The target was a DUF4926 domain-containing protein from an unclassified Chamaesiphon, possibly a single domain of it, and the binder was an antibody Fv. All structures were modelled, and every effect on binding was inferred computationally from the predicted interface rather than measured.

Target sequence: MKNPELFDVIELLIDLPAHSLCAGDRGAICEEYGNSQYEVEFTNSDGESIALVALSIDSFVIVWRSASKTWVPIAEKIQAILSALPEDNLSKVFEFARSVHNERISA

Starting design: VH: QVQLKESGPGLVAPSQSLSITCTVSGFSISDYTANWVRQPPEKGLEWLGMIYQAGSRLYNSALKSRLSITKDNSKSQVFLKMNSLQTDDTARYYCAMINFKRKEYYWGQGTLVTVSA VL: NIMMTQSPSSLAVSAGEKVTMSCKSSQSLLIPGSDLNKFAWYQQKPGQSPKLLIYWASTRQSGVPDRFTGSGSGTDFTLTINSVQTEDLAVYYCHQFHTGSTFGGGTKLEIK

This is the structural model for those sequences.
């Protein structure tokens, strides 16, 4: 997966209570620091800035790529998260995925 | 060669506005975060605000209502505007350009602005 | 706002001596999940613009002599000059860029 670039939209994988932000909240890359660190601007639904936060690449997933102007497919986002997980966590994900599959069949 | 040059009015009367231009040569300002910093005579440094590479702006909260920072990448210029000047706004005003990834940090010589009735 | 408190406000030493100066921030400057602090040290010699010495609390800027060492993390930071030279006469400012930006009040170093 390509490194984050300026203007890419990211989604948090962690809560940031000091900033009143939660996992799933989205922001845009506004600065590259090097060493896998980025400044991210979070906005409200009206586009107003609510926080500027320095984040490690491990704290988020890219959801929209500015260079290509494309949304990242959900399967690619899932793969990006899974590639960093240890075996124990992968087993938990597999169990959940199997559960979701069973729900689909029974619906 | 890299050069940053602040250009400002020198002397300003109280209640007027200040406009300073930082003109850059030697690199593209679109790759840099720009900062404005001032220093009153014989006093310390005071950060005024910044404009990130991506264009987001951030200001010193005590001065935010009086400040505006903009840039024009095509002209290699960064602009500071400050309204409602008072005598305690007398200072040397600096622009500084930062690229964190390339570890490049440049300061101008600063321009003196005196606010006097 | 994050407050930055430097100490001492001034000191005088002889060339060759070791100098240590302190800066404390009112909040942690650490990026969560990393060992990086949004903290820098600047040197300002008389009549000159400020010059970056140390970025990320401990990373020496290119061209800065090895005698300058930055250390500390979180809220407590130290600049050490191991063998002071006469050209080190300056005011030294600490700088946070974690939330907005704030400079400390400065430490004036004089050489006897």
């Amino acid at each position: 997966m390509k490194n984050p670039e300026l203007f890419d939209v990211i989604e948090l994988l962690i809560d940031l209570p000091a900033h009143s932000l939660c996992a799933g909240d989205r922001g845009a890359i506004c600065e590259e620091y090097g060493n896998s660190q980025y400044e991210v601007e979070f906005t409200n639904s009206d586009g107003e800035s609510i926080a500027l936060v320095a984040l490690s690449i491990d704290s988020f997933v890219i959801v929209w790529r500015s260079a290509s102007k494309t949304w990242v497919p959900i399967a690619e986002k899932i793969q990006a998260i899974l590639s960093a997980l240890p075996e124990d966590n992968l087993s938990k994900v597999f169990e959940f995925a199997r559960s979701v599959h069973n729900e689909r069949i029974s619906a | 060669q890299v050069q940053l040059k602040e250009s400002g009015p020198g002397l300003v009367a109280p209640s007027q506005s200040l406009s300073i231009t930082c003109t850059v040569s030697g690199f593209s300002i679109s790759d840099y975060t720009a900062n404005w910093v001032r220093q009153p005579p014989e006093k310390g440094l005071e950060w005024l605000g910044m404009i990130y590479q991506a264009g987001s702006r951030l200001y010193n909260s005590a001065l935010k209502s009086r400040l505006s920072i903009t840039k024009d990448n095509s002209k290699s210029q960064v602009f500071l505007k400050m309204n409602s000047l008072q005598t305690d706004d007398t200072a040397r005003y600096y622009c500084a350009m930062i690229n964190f990834k390339r570890k490049e940090y440049y300061w101008g010589q600063g321009t003196l602005v005196t606010v006097s009735a | 706002n994050i407050m930055m408190t430097q100490s001492p406000s001034s000191l005088a030493v002889s060339a060759g001596e070791k100098v240590t100066m302190s800066c404390k921030s009112s909040q942690s400057l650490l990026i969560p999940g990393s060992d990086l602090n949004k903290f820098a040290w600047y040197q300002q010699k008389p009549g000159q613009s400020p010059k970056l010495l140390i970025y990320w609390a401990s990373t020496r800027q290119s061209g800065v002599p090895d005698r300058f060492t930055g250390s500390g993390s979180g809220t407590d930071f130290t600049l050490t000059i191991n063998s002071v030279q006469t050209e080190d006469l300056a005011v030294y400012y600490c700088h946070q860029f974690h939330t907005g930006s704030t400079f400390g009040g400065g430490t004036k170093l004089e050489i006897k």

Residues are numbered sequentially along each chain, with HC and LC marking the antibody's heavy and light chains. The starting design lay across a largely β-stranded, acidic surface. CDR-H2 covered target Leu6, Phe7, Cys30 and Leu52, making backbone hydrogen bonds to target Cys30 and Glu31. HC Lys101 and LC Lys38 formed salt bridges with target Glu32 and Glu39, respectively, and both chains contacted target Tyr33.

## Candidate 1: HC S56V

HC Ser56, in CDR-H2, was hydrogen-bonded to target Glu41. Valine gave a predicted gain and entered the parent sequence, the best design so far. It traded the bond for packing against target Glu41 and Leu52, suggesting that a small nonpolar group suited this spot better.

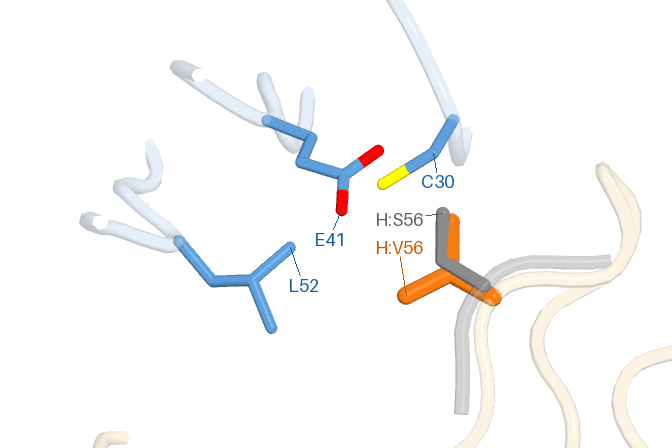
HC S56V beside target Cys30, Glu41 and Leu52, with the old side chain gray, the new one orange and target residues blue. The close-ups each come from a single predicted structure, whose polar contacts are dashed; only those that persist from model to model count as bonds in the text.

## Candidate 2: HC F100Q

HC Phe100, in CDR-H3, rested against target Glu31 and Tyr33. The mutation brought a predicted loss. Glutamine retained only target Tyr33, and although HC Lys101 reached target Gly34, HC Gln53 lost its backbone bond to target Glu31. A flexible amide probably filled the space less well than a ring.

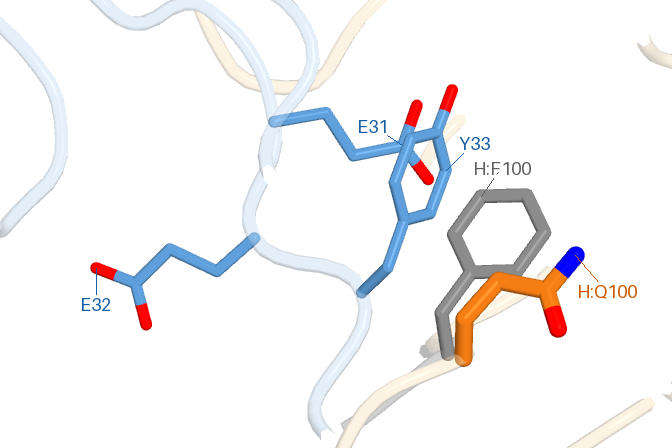
HC F100Q with target Glu31, Glu32 and Tyr33.

## Candidate 3: HC V56F + LC K38L

HC Val56 touched target Glu41 and Leu52. LC Lys38, in CDR-L1, contacted target Tyr33 and Ala54, hydrogen-bonding to the former and pairing with target Glu39. Together the mutations produced a predicted loss. HC Phe56 kept only target Glu41, and LC Leu38 only target Tyr33. The LC gained some packing elsewhere, but both CDR-H2 backbone bonds disappeared. This candidate alone could not assign the loss to either mutation.

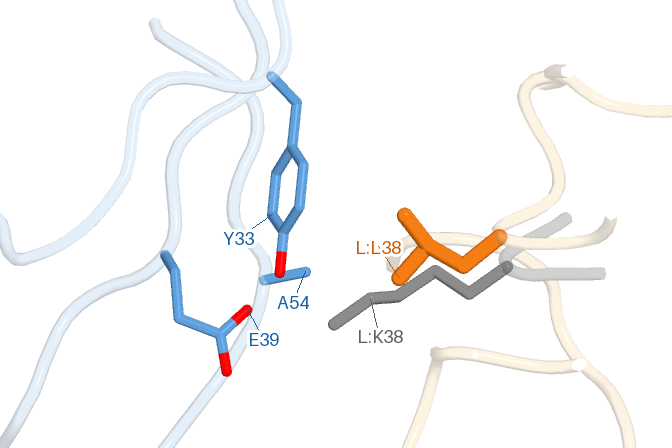
LC K38L with target Tyr33, Glu39 and Ala54.

## Candidate 4: LC G33N + LC L36Y

In CDR-L1, LC Gly33 had no stable target contact, while LC Leu36 lay against target Gln37. A predicted gain followed, and both mutations were carried forward. LC Asn33 hydrogen-bonded to target Ser59, LC Tyr36 spanned target Asn35 and Gln37, and LC Ile31 reached target Leu55. Wider coverage of this polar edge may have helped, though neither mutation was tested alone.

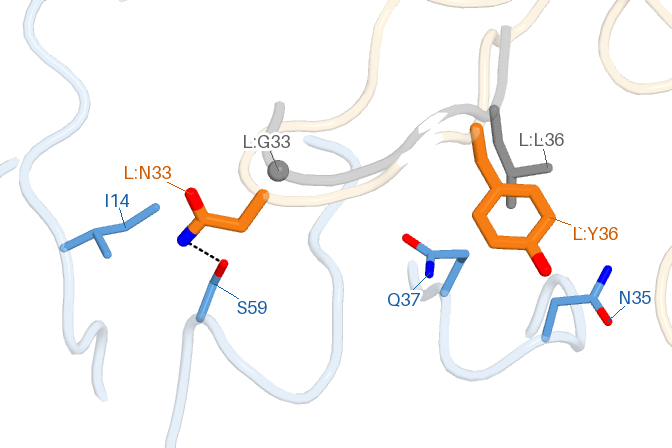
LC G33N + LC L36Y with target Ile14, Asn35, Gln37 and Ser59.

## Candidate 5: HC A54L

HC Ala54 sat against target Phe7 and Cys30, sharing a backbone-to-backbone hydrogen bond with the latter. Leucine led to a predicted loss. It touched the same residues, but that bond vanished, as did the backbone bond from HC Gln53 to target Glu31. Its bulk probably held the loop away from the strand.

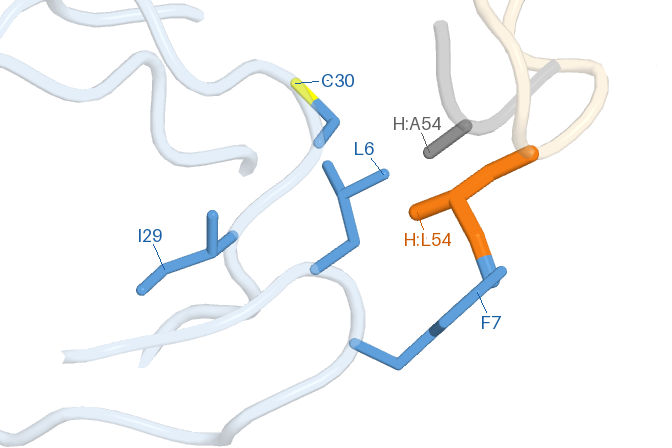
HC A54L with target Leu6, Phe7, Ile29 and Cys30.

## Candidate 6: HC F100Y

The ring of HC Phe100 bridged target Glu31 and Tyr33. Tyrosine left predicted binding essentially unchanged and was not adopted. Both contacts persisted and the hydroxyl found no target partner, consistent with the ring doing the work.

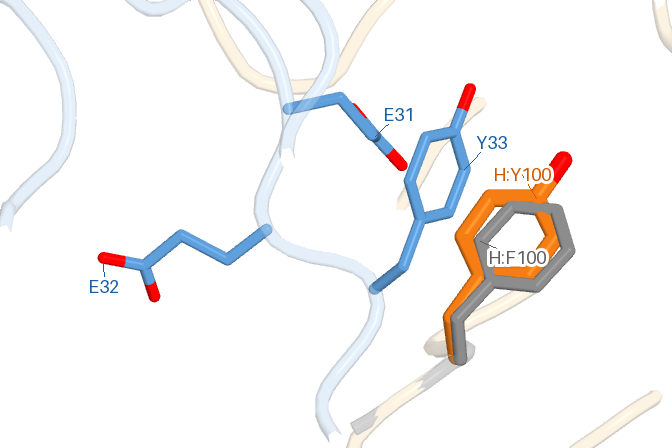
HC F100Y with target Glu31, Glu32 and Tyr33.

## Candidate 7: LC I31L

LC Ile31, in CDR-L1, nestled against target Gln37, Ala54 and Leu55. The result was a predicted loss. Leucine no longer reached target Leu55, and LC Asn33 lost its bond to target Ser59. Because the two side chains are isomers, branching pattern probably mattered more than size.

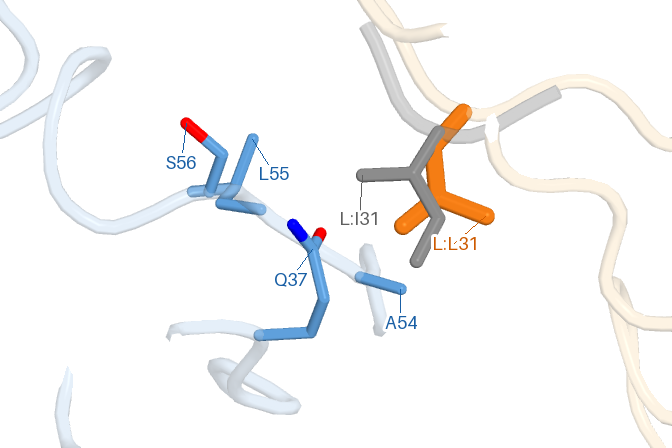
LC I31L with target Gln37, Ala54, Leu55 and Ser56.

## Candidate 8: HC T33Q

HC Thr33, in CDR-H1, donated a hydrogen bond to target Glu31. Glutamine yielded a predicted gain and joined the parent sequence. It preserved the bond while also lying against the glutamate, and HC Ala54 picked up target Leu6. The longer side chain may have reached its partner more comfortably.

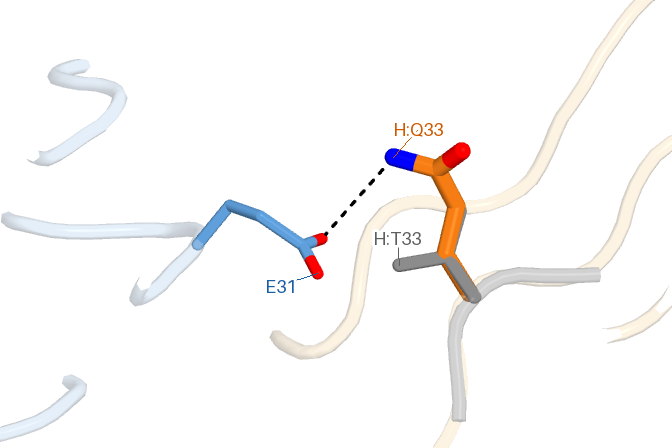
HC T33Q with target Glu31.

## Candidate 9: HC Y52R + HC L58N

In CDR-H2, HC Tyr52 contacted target Cys30, Glu31, Glu39 and Leu52 and hydrogen-bonded to target Glu39, while HC Leu58 leaned on target Leu52. The pair caused a large predicted loss. HC Arg52 formed salt bridges with both glutamates and a hydrogen bond to target Tyr33, but left target Leu52, which HC Asn58 only grazed. HC Gln53 also lost backbone-mediated bonds to target Glu31 and Glu32. Charge pairing apparently could not offset these changes, although the mutations' separate effects were unresolved.

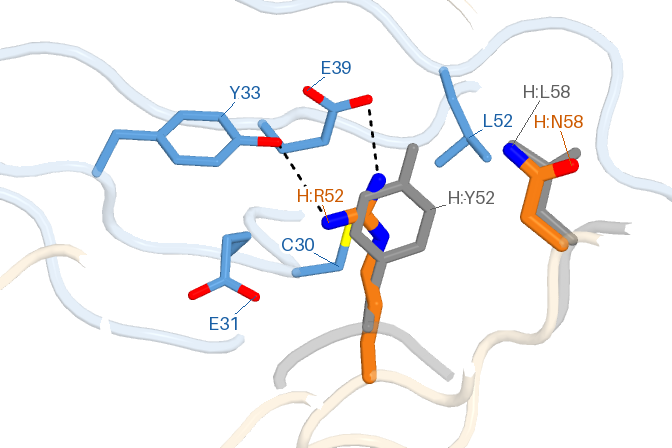
HC Y52R + HC L58N with target Cys30, Glu31, Tyr33, Glu39 and Leu52.

## Candidate 10: HC F100G

HC Phe100 still lay across target Glu31 and Tyr33. With glycine there was a large predicted loss. Only faint contacts with target Glu32, Tyr33 and Gly34 remained, and the bond from LC Asn33 to target Ser59 disappeared. Removing the ring probably left a void and loosened the loop.

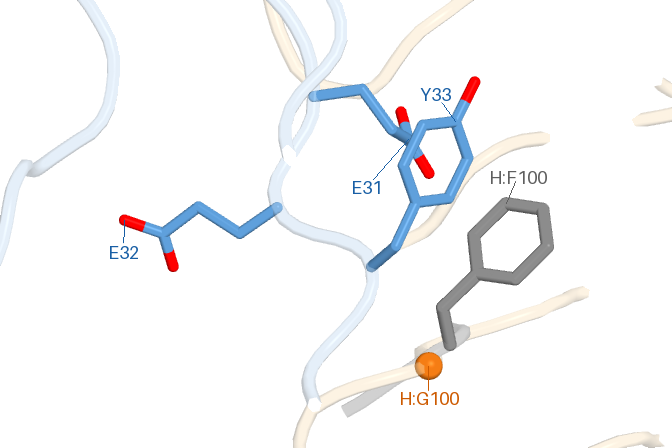
HC F100G with target Glu31, Glu32 and Tyr33.

## Candidate 11: LC K38L

LC Lys38 held its salt bridge to target Glu39, its hydrogen bond to target Tyr33, and packing with target Tyr33 and Ala54. On its own, leucine produced a predicted gain and was retained. It touched only target Tyr33, but LC Phe97 now joined it there, LC Trp56 reached target Gln37, and LC Ile31 reached target Ser56. HC Gln53 gave up some contact with target Glu31 and Glu32.

A shorter, uncharged side chain may have let the LC settle closer while avoiding the cost of burying a charge. This pointed to HC V56F as the likely liability in candidate 3, although the parent sequence had since changed.

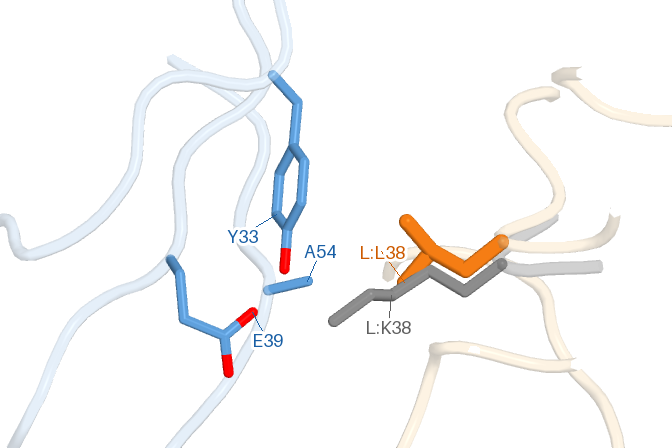
LC K38L with target Tyr33, Glu39 and Ala54.

## Candidate 12: HC Y52F + HC L58Q

HC Tyr52 covered target Cys30, Glu31, Glu39 and Leu52, now without its hydrogen bond, and HC Leu58 adjoined target Leu52. No appreciable change was predicted, so the parent sequence stood. Both replacements kept these contacts, which probably explained the tolerance. A new backbone bond from HC Gln53 to target Cys30 and contact between LC Pro32 and target Leu16 brought no evident benefit.

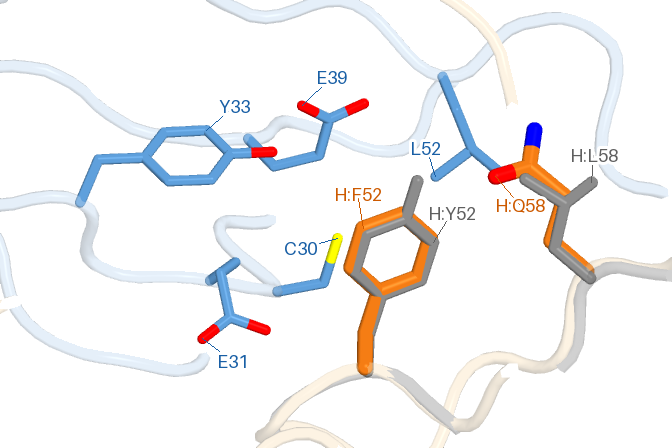
HC Y52F + HC L58Q with target Cys30, Glu31, Tyr33, Glu39 and Leu52.

## Candidate 13: HC Y52F

Here HC Tyr52, still against target Cys30, Glu31, Glu39 and Leu52, was mutated alone. The predicted effect was neutral, and tyrosine stayed. Phenylalanine made the same contacts, suggesting that the hydroxyl was dispensable in this background.

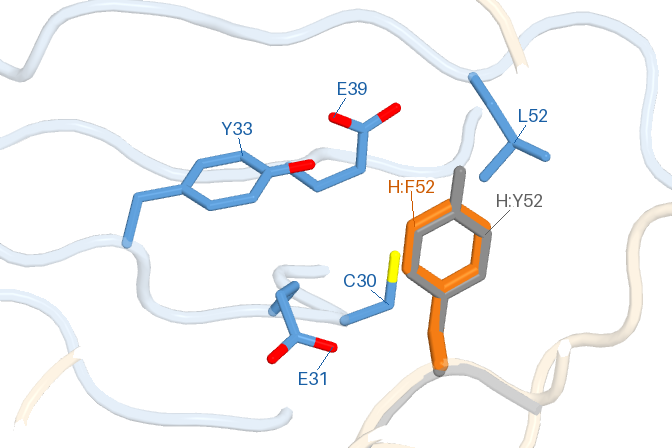
HC Y52F with target Cys30, Glu31, Tyr33, Glu39 and Leu52.

## Candidate 14: LC Y36H

LC Tyr36 rested on target Asn35 and Gln37. Histidine was predicted to bind about equally well and was not kept. It preserved both contacts and added a hydrogen bond to target Gln37, while LC Pro32 met target Leu16. Either ring seemed sufficient, with the new bond perhaps only replacing one to water.

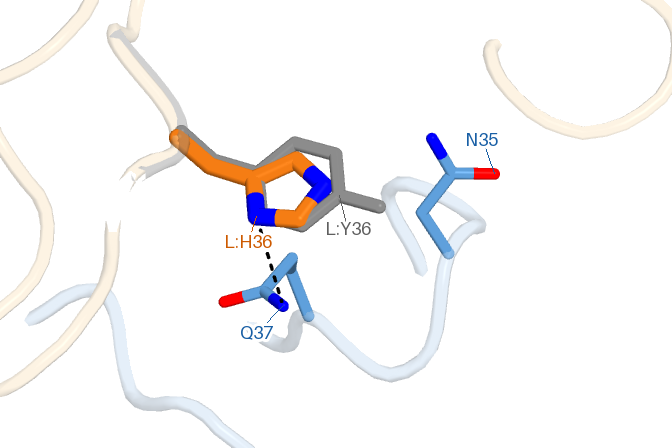
LC Y36H with target Asn35 and Gln37.

## Candidate 15: HC A54V

HC Ala54 contacted target Leu6, Phe7 and Cys30 and kept its backbone bond to target Cys30. Valine resulted in a predicted loss. The packing survived, but that bond broke, and HC Gln53 exchanged its backbone bond to target Glu31 for a side-chain one. As with leucine, extra bulk probably prevented close backbone approach.

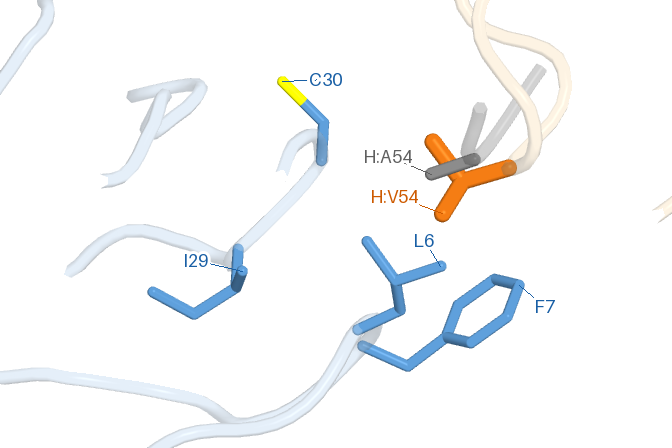
HC A54V with target Leu6, Phe7, Ile29 and Cys30.

## Final design and target preferences

Candidate 11 was the best overall, carrying HC T33Q + HC S56V + LC G33N + LC L36Y + LC K38L. Its interface was confidently modelled and represented a large predicted gain over the start.

Final design: VH: QVQLKESGPGLVAPSQSLSITCTVSGFSISDYQANWVRQPPEKGLEWLGMIYQAGVRLYNSALKSRLSITKDNSKSQVFLKMNSLQTDDTARYYCAMINFKRKEYYWGQGTLVTVSA VL: NIMMTQSPSSLAVSAGEKVTMSCKSSQSLLIPNSDYNLFAWYQQKPGQSPKLLIYWASTRQSGVPDRFTGSGSGTDFTLTINSVQTEDLAVYYCHQFHTGSTFGGGTKLEIK

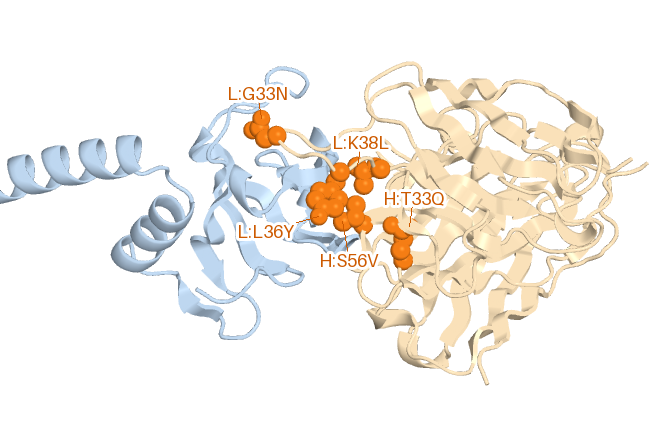
The whole final complex, with the target pale blue, the binder pale orange and side chains that differ from the start as orange spheres.

The predictions favored close packing and backbone hydrogen bonding along target Cys30 to Tyr33. This called for a small residue at HC 54, aromatic rings at HC 52 and HC 100, and glutamine at HC 33 to engage target Glu31. Target Leu52 was best served by valine at HC 56, with leucine or glutamine tolerated at HC 58. On the LC, the predictions favored isoleucine at 31 against target Ala54 and Leu55, and leucine at 38 against target Tyr33. Tyrosine or histidine suited LC 36 over target Asn35 and Gln37, alongside LC Asn33, whose bond to target Ser59 did not persist in the final model.

The predictions disfavored enlarging HC 54, removing the ring at HC 100 and, less certainly, adding bulk at HC 56. Although HC Lys101 kept its salt bridge to target Glu32, they gave no support to pursuing charge pairs on this acidic surface at the expense of packing.